The target was the hydrolase TatD: MQRAVLKRQLALACELELPAILHNRESDEDLRRVVDDTPNSLRGVLHCFLADQAMADWAVARGFYIGVAGPITFQNVRHLPSIVRQIPRDRLLIETDCPYLAPHPMRGKRNEPAYLVHVAEKVAQVLDLPVEELARLTHENACRLFGVQ

The starting design was a 79-residue minibinder: NEDDDENIFVGFARIDIEGDQIRAPLVARRGDRTVVLRPTPDPGLFRVIRIENGRIVMDVLLDEDDAFDRMRDVVNELR

Predicted starting complex, target first:
Amino acid sequence: MQRAVLKRQLALACELELPAILHNRESDEDLRRVVDDTPNSLRGVLHCFLADQAMADWAVARGFYIGVAGPITFQNVRHLPSIVRQIPRDRLLIETDCPYLAPHPMRGKRNEPAYLVHVAEKVAQVLDLPVEELARLTHENACRLFGVQ
Amino acid sequence: NEDDDENIFVGFARIDIEGDQIRAPLVARRGDRTVVLRPTPDPGLFRVIRIENGRIVMDVLLDEDDAFDRMRDVVNELR
Repeated sequence: MQRAVLKRQLALACELELPAILHNRESDEDLRRVVDDTPNSLRGVLHCFLADQAMADWAVARGFYIGVAGPITFQNVRHLPSIVRQIPRDRLLIETDCPYLAPHPMRGKRNEPAYLVHVAEKVAQVLDLPVEELARLTHENACRLFGVQ
Repeated sequence: NEDDDENIFVGFARIDIEGDQIRAPLVARRGDRTVVLRPTPDPGLFRVIRIENGRIVMDVLLDEDDAFDRMRDVVNELR
């Protein structure tokens, strides 16, 4: 029942040229099924990626971006760095460069800026890039995804 | 240039899957104006919500055809 409504809404999103921001907690197969049932023109991003290499490979092959957020900095999340190294750099986003991904864009100055800086620094370290270069490429990716031309 | 960043059109479909729950609002905004199209528990009814300056200025229940037409119109207006 809900899948039929979702399909109609995604068709409208494609018509309006709006990207999909995809988030799931437990069901990679359900997410893949939803996306596979949409037009190839649908653009999107897997937000706050925590899945495995197979899911990353599927997303990249489908033309989706992959969004890396805070969990990359957690010591108990050890699988992500090797996956992030393999993501094409023109498909990588980090949450600090994509405030549009937040459900409510609170741009306030939170007392957790070290948390956001840690995400960017960690990803730059994983990719062996200067932080400034990482910021440039992920910003360009975000602009491309959201159609800021 | 700071004013240009705040007046950027942004639109998306946000799909959150948590167990059996699927939430999939369409959202579009420019500056202080936002429109949201979201499904209701009744599969034939949708809500179209407009927010301006942090205040709800429209909140209507419409059948699918009317809701989708309204969303198209508002997205085109904001874009």

The site had two main parts. The binder's first strand paired with a target strand through backbone hydrogen bonds to target Pro19, Ile21, His23 and Arg25. Alongside, the binder's sheet and second helix rested on the target helix carrying Leu6, Arg8, Gln9, Leu12 and Leu16. All structures and binding changes described here were computed, not measured in the lab.

## Variant 1: Phe68Leu

Phe68Leu, in the binder's second helix, was predicted to be harmless but no improvement. The phenylalanine had lain against target Arg8, Gln9 and Leu12, whereas leucine met Leu12, Glu15 and Leu16. One patch of the helix apparently substituted for another. The starting sequence remained the working design.

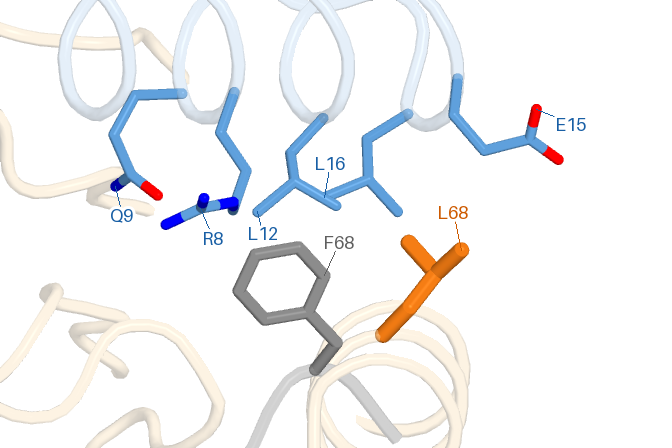
Phe68Leu, with the old side chain in gray, the new one in orange, and target Arg8, Gln9, Leu12, Glu15 and Leu16 in blue. Throughout, dashed lines are the polar contacts of just the one model drawn; the text follows the consensus of the predictions, so the two can differ.

## Variant 2: Ile17Met

Ile17Met, in the first strand, was expected to enhance affinity. Methionine kept the backbone bonds to target His23 and Arg25 and the contacts with Asn24 and Leu31, and also reached Asp30. Its longer, flexible side chain probably fitted this surface better. This variant became the working design.

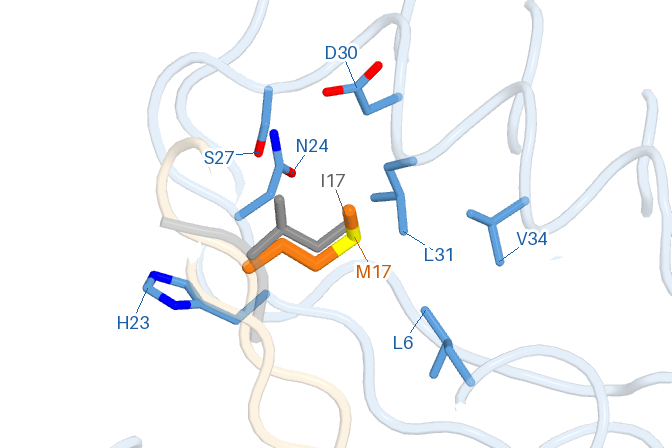
Ile17Met beside target His23, Asn24, Asp30 and Leu31.

## Variant 3: Glu18Asp

Glu18Asp left predicted affinity about the same. Both acids rested against target Arg25, so shortening this first-strand side chain while keeping its charge seemed to matter little. The swap was not kept.

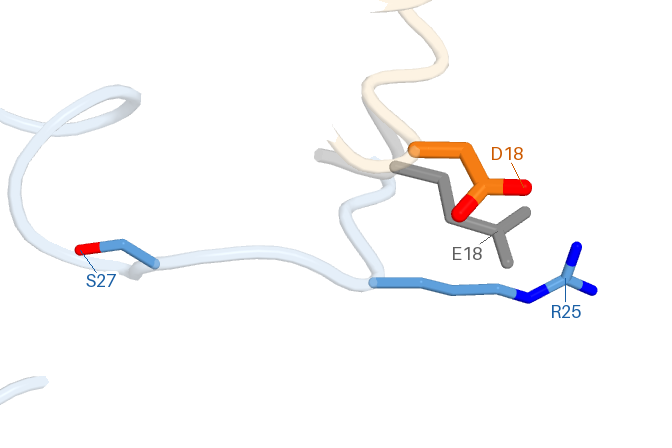
Glu18Asp near target Arg25 and Ser27.

## Variant 4: Phe9Gln

Phe9Gln, in the loop before the first strand, was predicted to weaken binding greatly. The ring had covered target Leu18, while glutamine found no lasting partner. A polar amide was probably a poor replacement against this hydrophobic side chain.

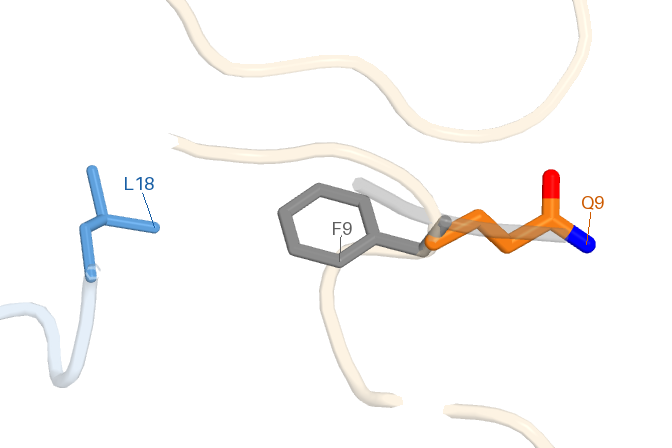
Phe9Gln with target Leu18.

## Variant 5: Arg29Leu and Pro43Thr

Together, Arg29Leu and Pro43Thr underperformed in silico. In the working design, Arg29 on the third strand lay against target Tyr100 and hydrogen-bonded to it; leucine only grazed it. Threonine also gave up the contact between loop residue Pro43 and target Gln2. Either loss could have contributed.

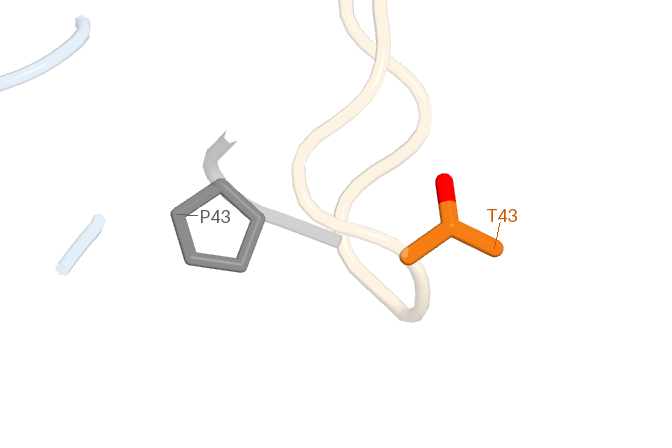
Pro43Thr, with the old binder laid onto the new pose and no target residue close enough to draw.

## Variant 6: Ala13Gly

Predicted affinity was far lower with Ala13Gly. The binder's alanine had touched target Ala20 and made backbone bonds to Pro19 and Ile21. Glycine kept only the pairing with Ile21. Removing the methyl group probably cost packing and loosened the first strand, since glycine allows the backbone more freedom.

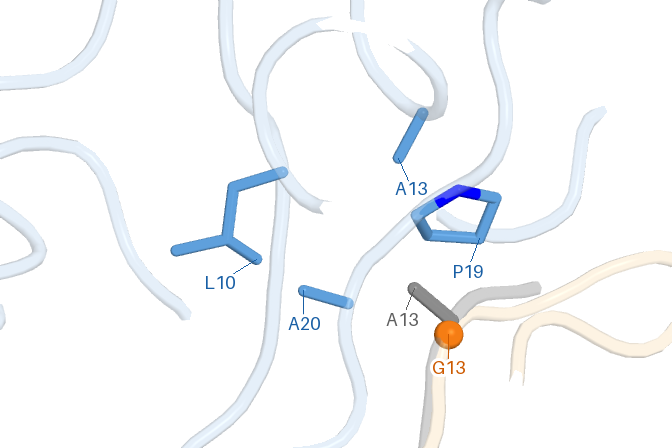
Binder Ala13Gly among target Leu10, Ala13, Pro19 and Ala20.

## Variant 7: Arg29Met and Arg79Ile

Arg29Met with Arg79Ile was predicted to be very harmful. Methionine touched target His104 instead of bonding to Tyr100. At the binder's C-terminus, isoleucine lost arginine's hydrogen bond to the backbone of target Leu16. The binder shifted, and its Val10 and Phe12 also left target Tyr100. The effects of the two swaps could not be separated.

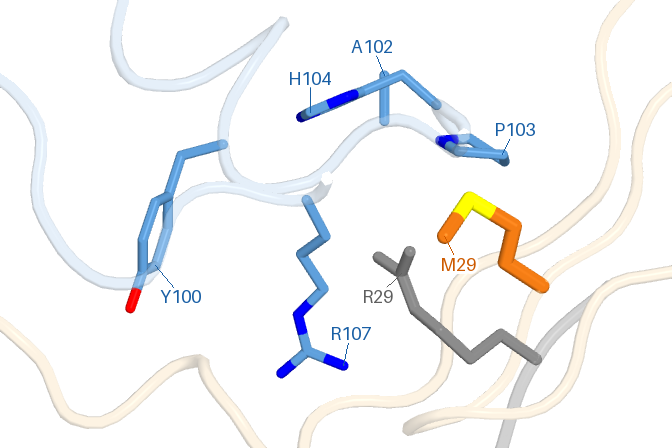
Arg29Met near target Tyr100, Pro103 and His104.

## Variant 8: Ile8Leu

Ile8Leu was expected to reduce affinity sharply. This loop residue moved from target Val148 to Leu18, the pose changed, and binder Val10, Phe12 and Arg14 lost their contacts with target Tyr100. Isoleucine and leucine differ only in branching, so shape appeared to matter here beyond hydrophobicity.

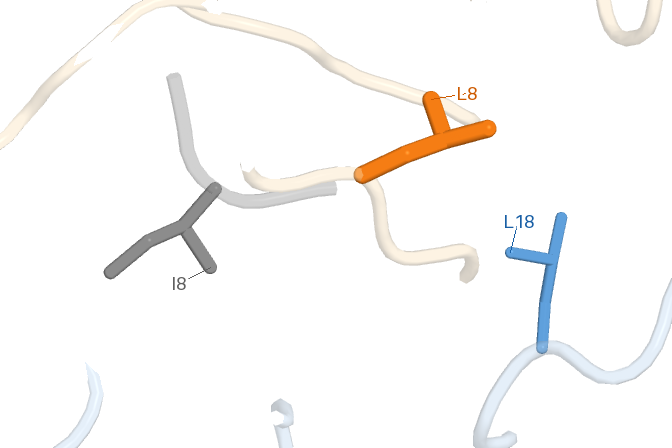
Ile8Leu and target Leu18, with the old binder laid onto the new pose.

## Variant 9: Arg29Val

Arg29Val underperformed by a wide margin in silico. Valine, short and nonpolar, replaced neither the packing nor the hydrogen bond with target Tyr100, and binder Arg14 lost its bond to that residue's backbone. This single swap suggested that losing Arg29 had also contributed in variants 5 and 7.

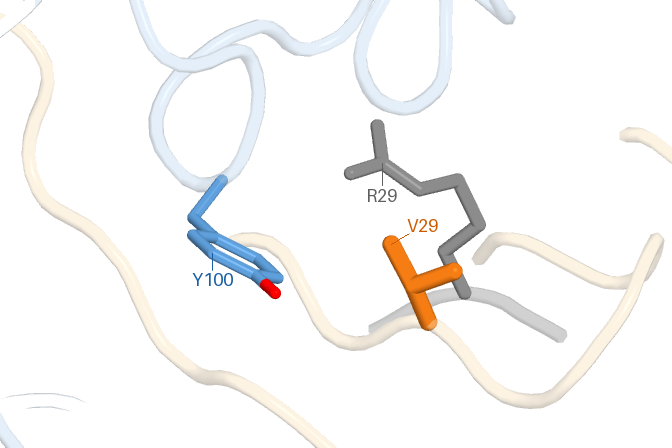
Arg29Val with target Tyr100.

## Variant 10: Phe12Ser and Ala13Leu

Combining Phe12Ser and Ala13Leu was predicted to weaken binding severely. Phe12 had spanned target Pro19, Ile21, Tyr100 and Phe146, whereas serine offered only a hydrogen bond to the Tyr100 backbone. Leu13 touched target Leu6 and paired with His23 instead of Pro19 and Ile21, so the strand had slipped. Losing the aromatic anchor was a plausible cause, though neither swap was tested alone.

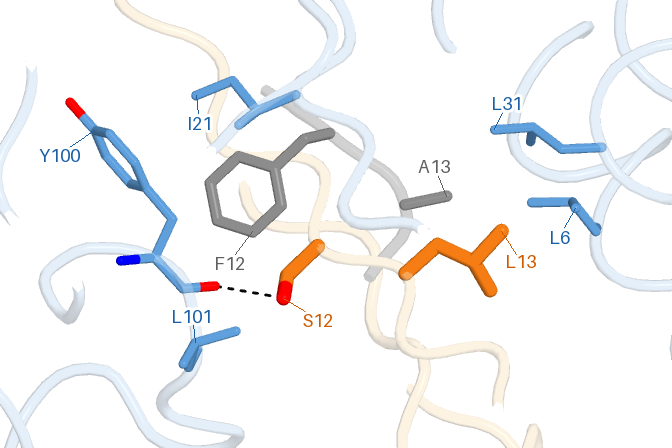
Phe12Ser and Ala13Leu near target Leu6, Ile21 and Tyr100, with the old binder laid onto the new pose.

## Variant 11: Val10Pro and Arg14Glu

With Val10Pro and Arg14Glu, predicted affinity was much lower. Both first-strand positions left target Tyr100 as the binder moved. Proline met target Phe146 and Gly147, while glutamate touched Ile21 and formed a salt bridge with Arg107. Proline's restricted backbone, the charge reversal, or both may have displaced the strand.

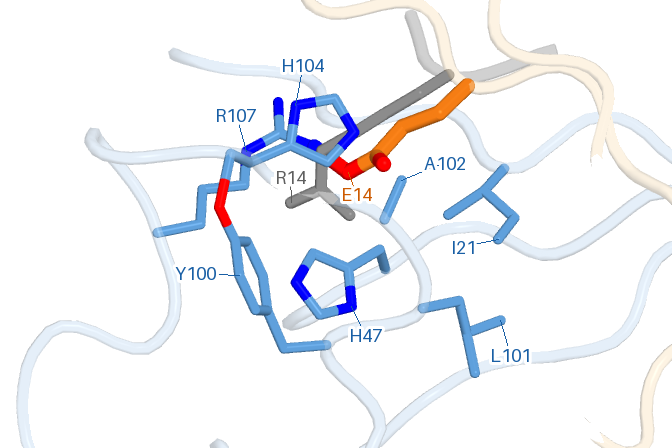
Arg14Glu among target Ile21, Tyr100 and Arg107.

## Variant 12: Ile15Thr and Phe68Leu

Ile15Thr plus Phe68Leu was predicted to be strongly harmful. Threonine preserved the strand pairing and added a hydrogen bond to the backbone of target Ile21, but lost Leu10. Leu68 kept target Leu12 and lost Arg8. Because Phe68Leu had been neutral in the starting design, the likelier cause was threonine's polar hydroxyl among the target's leucines.

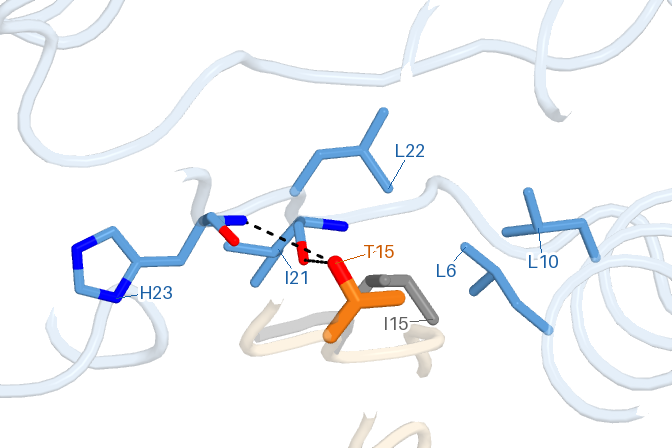
Ile15Thr beside target Leu6, Leu10, Ile21 and Leu22.

## Variant 13: Ala24Thr

The loop swap Ala24Thr was expected to reduce affinity. Threonine retained the backbone bond to target Gln9 but leaned on Leu6 instead of Met1. Binder Pro39 and Pro43 lost target Met1 and Gln2, respectively, so the added bulk may have disturbed the fit around the target's N-terminus.

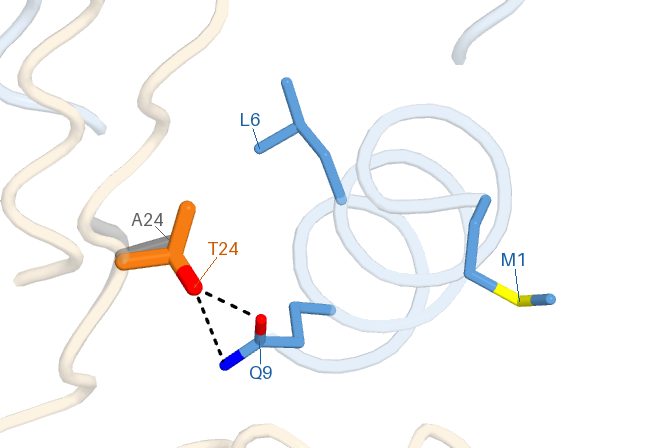
Ala24Thr with target Met1, Leu6 and Gln9.

## Variant 14: Ala13Val and Phe68Trp

The variant carrying Ala13Val and Phe68Trp underperformed in silico. Both positions kept their contacts, while valine added target Ala13 and tryptophan added target Gln9. Some contacts elsewhere disappeared, including the bond from binder Arg14 to target Tyr100, but others formed. The contacts did not clearly explain the result.

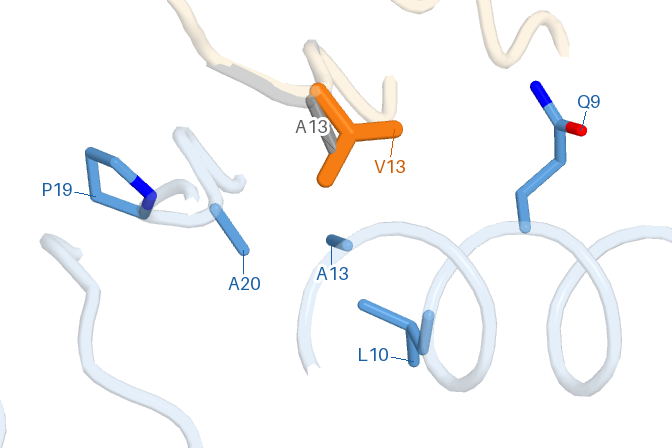
Binder Ala13Val among target Gln9, Leu10, Ala13, Pro19 and Ala20.

## Variant 15: Met17Tyr

Met17Tyr was predicted to weaken binding greatly. Tyrosine touched target Ser27 and Asp30 but lost Asn24, Leu31 and the backbone bonds to His23 and Arg25. The rigid ring probably could not fit where isoleucine and methionine had, and pulled this end of the strand away.

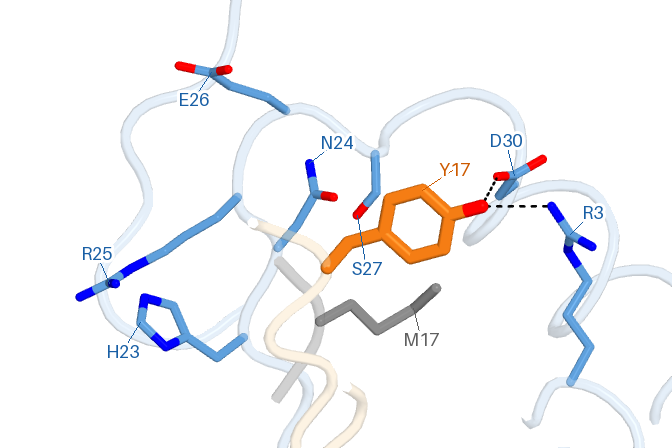
Met17Tyr near target His23, Arg25, Ser27 and Asp30.

## Variant 16: Glu64Trp

Glu64Trp, in the second helix, made little difference to predicted affinity. Tryptophan still lay against target Arg8 but could not form glutamate's salt bridge. Either that bridge contributed little or the ring's packing compensated. The working design still carried only Ile17Met.

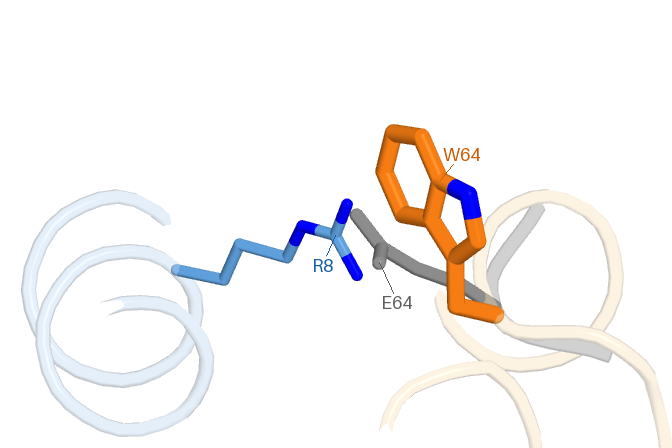
Glu64Trp with target Arg8.

## Variant 17: Ala13Lys and Leu26Phe

Ala13Lys with Leu26Phe was expected to reduce affinity steeply. On the third strand, phenylalanine kept leucine's contacts with target Gln9, Leu12 and Ala13. Lysine lost the pairing with target Pro19 and Ile21 and met His23 and Tyr100 in a shifted pose. Its charge was probably unsuited to the original nonpolar site, although this pair did not isolate that effect.

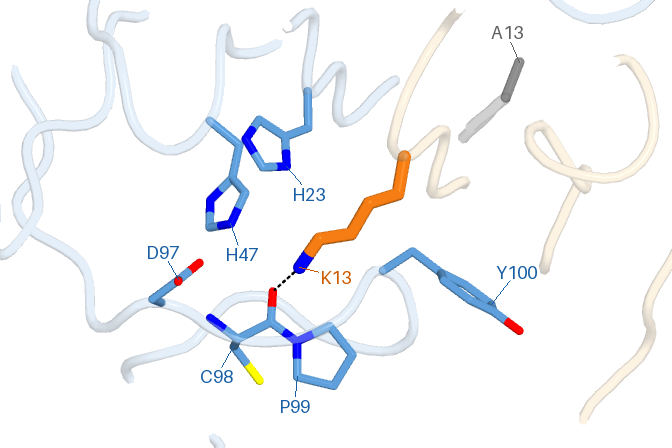
Ala13Lys near target His23 and Tyr100, with the old binder laid onto the new pose.

## Variant 18: Ala13Leu and Ile15Val

Ala13Leu with Ile15Val was predicted to strengthen binding. Leucine traded target Ala20 for Gln9, Leu10 and Ala13 on the target helix. Valine released target Leu10 but kept Leu6 and Leu22, and both positions retained their backbone bonds. Residues two apart on a strand point the same way, so the smaller Val15 may have made room for Leu13. Neither swap could be credited alone, and both entered the working design.

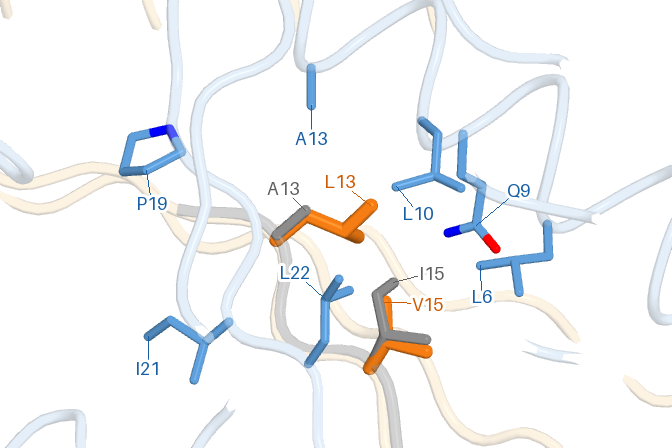
Ala13Leu and Ile15Val among target Leu6, Gln9, Leu10, Ala13 and Leu22.

## The final design

The best design combined Ala13Leu, Ile15Val and Ile17Met. It far outperformed the start in silico, and its interface was predicted with confidence.

Its sequence was: NEDDDENIFVGFLRVDMEGDQIRAPLVARRGDRTVVLRPTPDPGLFRVIRIENGRIVMDVLLDEDDAFDRMRDVVNELR

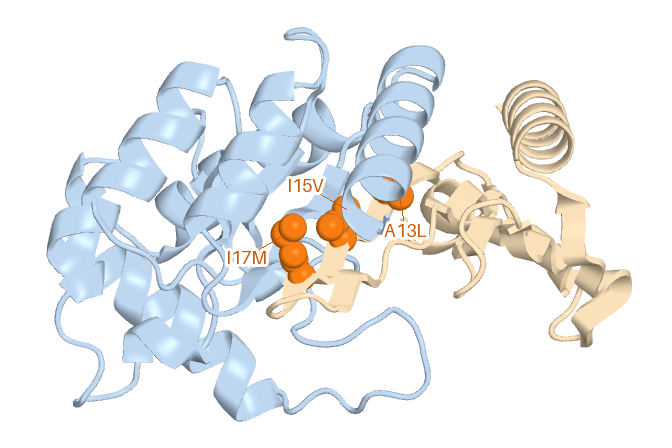
The final complex, with the target in pale blue, the binder in pale orange and the changed side chains as orange spheres.

## What TatD wanted from a binder

The predictions favored a binder strand paired with the target from Pro19 to Arg25, with well-fitted hydrophobic side chains at binder positions 13, 15 and 17. Leucine, valine and methionine made the best combination tried. They also favored keeping binder Ile8 on target Val148, Phe9 on target Leu18, Phe12 against target Ile21, Tyr100 and Phe146, and Val10 and Arg14 beside target Tyr100. Arginine was preferred at binder position 29, although it was not among the final design's contacts. Binder positions 18, 64 and 68 were more tolerant, each accepting a single swap without gain.

The predictions argued against glycine at binder position 13, tyrosine at 17, glutamine at 9, threonine at 24 and altered branching at 8. Paired swaps also cautioned, less directly, against proline at 10, a charge at 13, an acid at 14 and small polar residues at 12 or 15. Every variant that shifted the pose fared much worse, so the favored approach was to refine side-chain packing while preserving the strand pairing.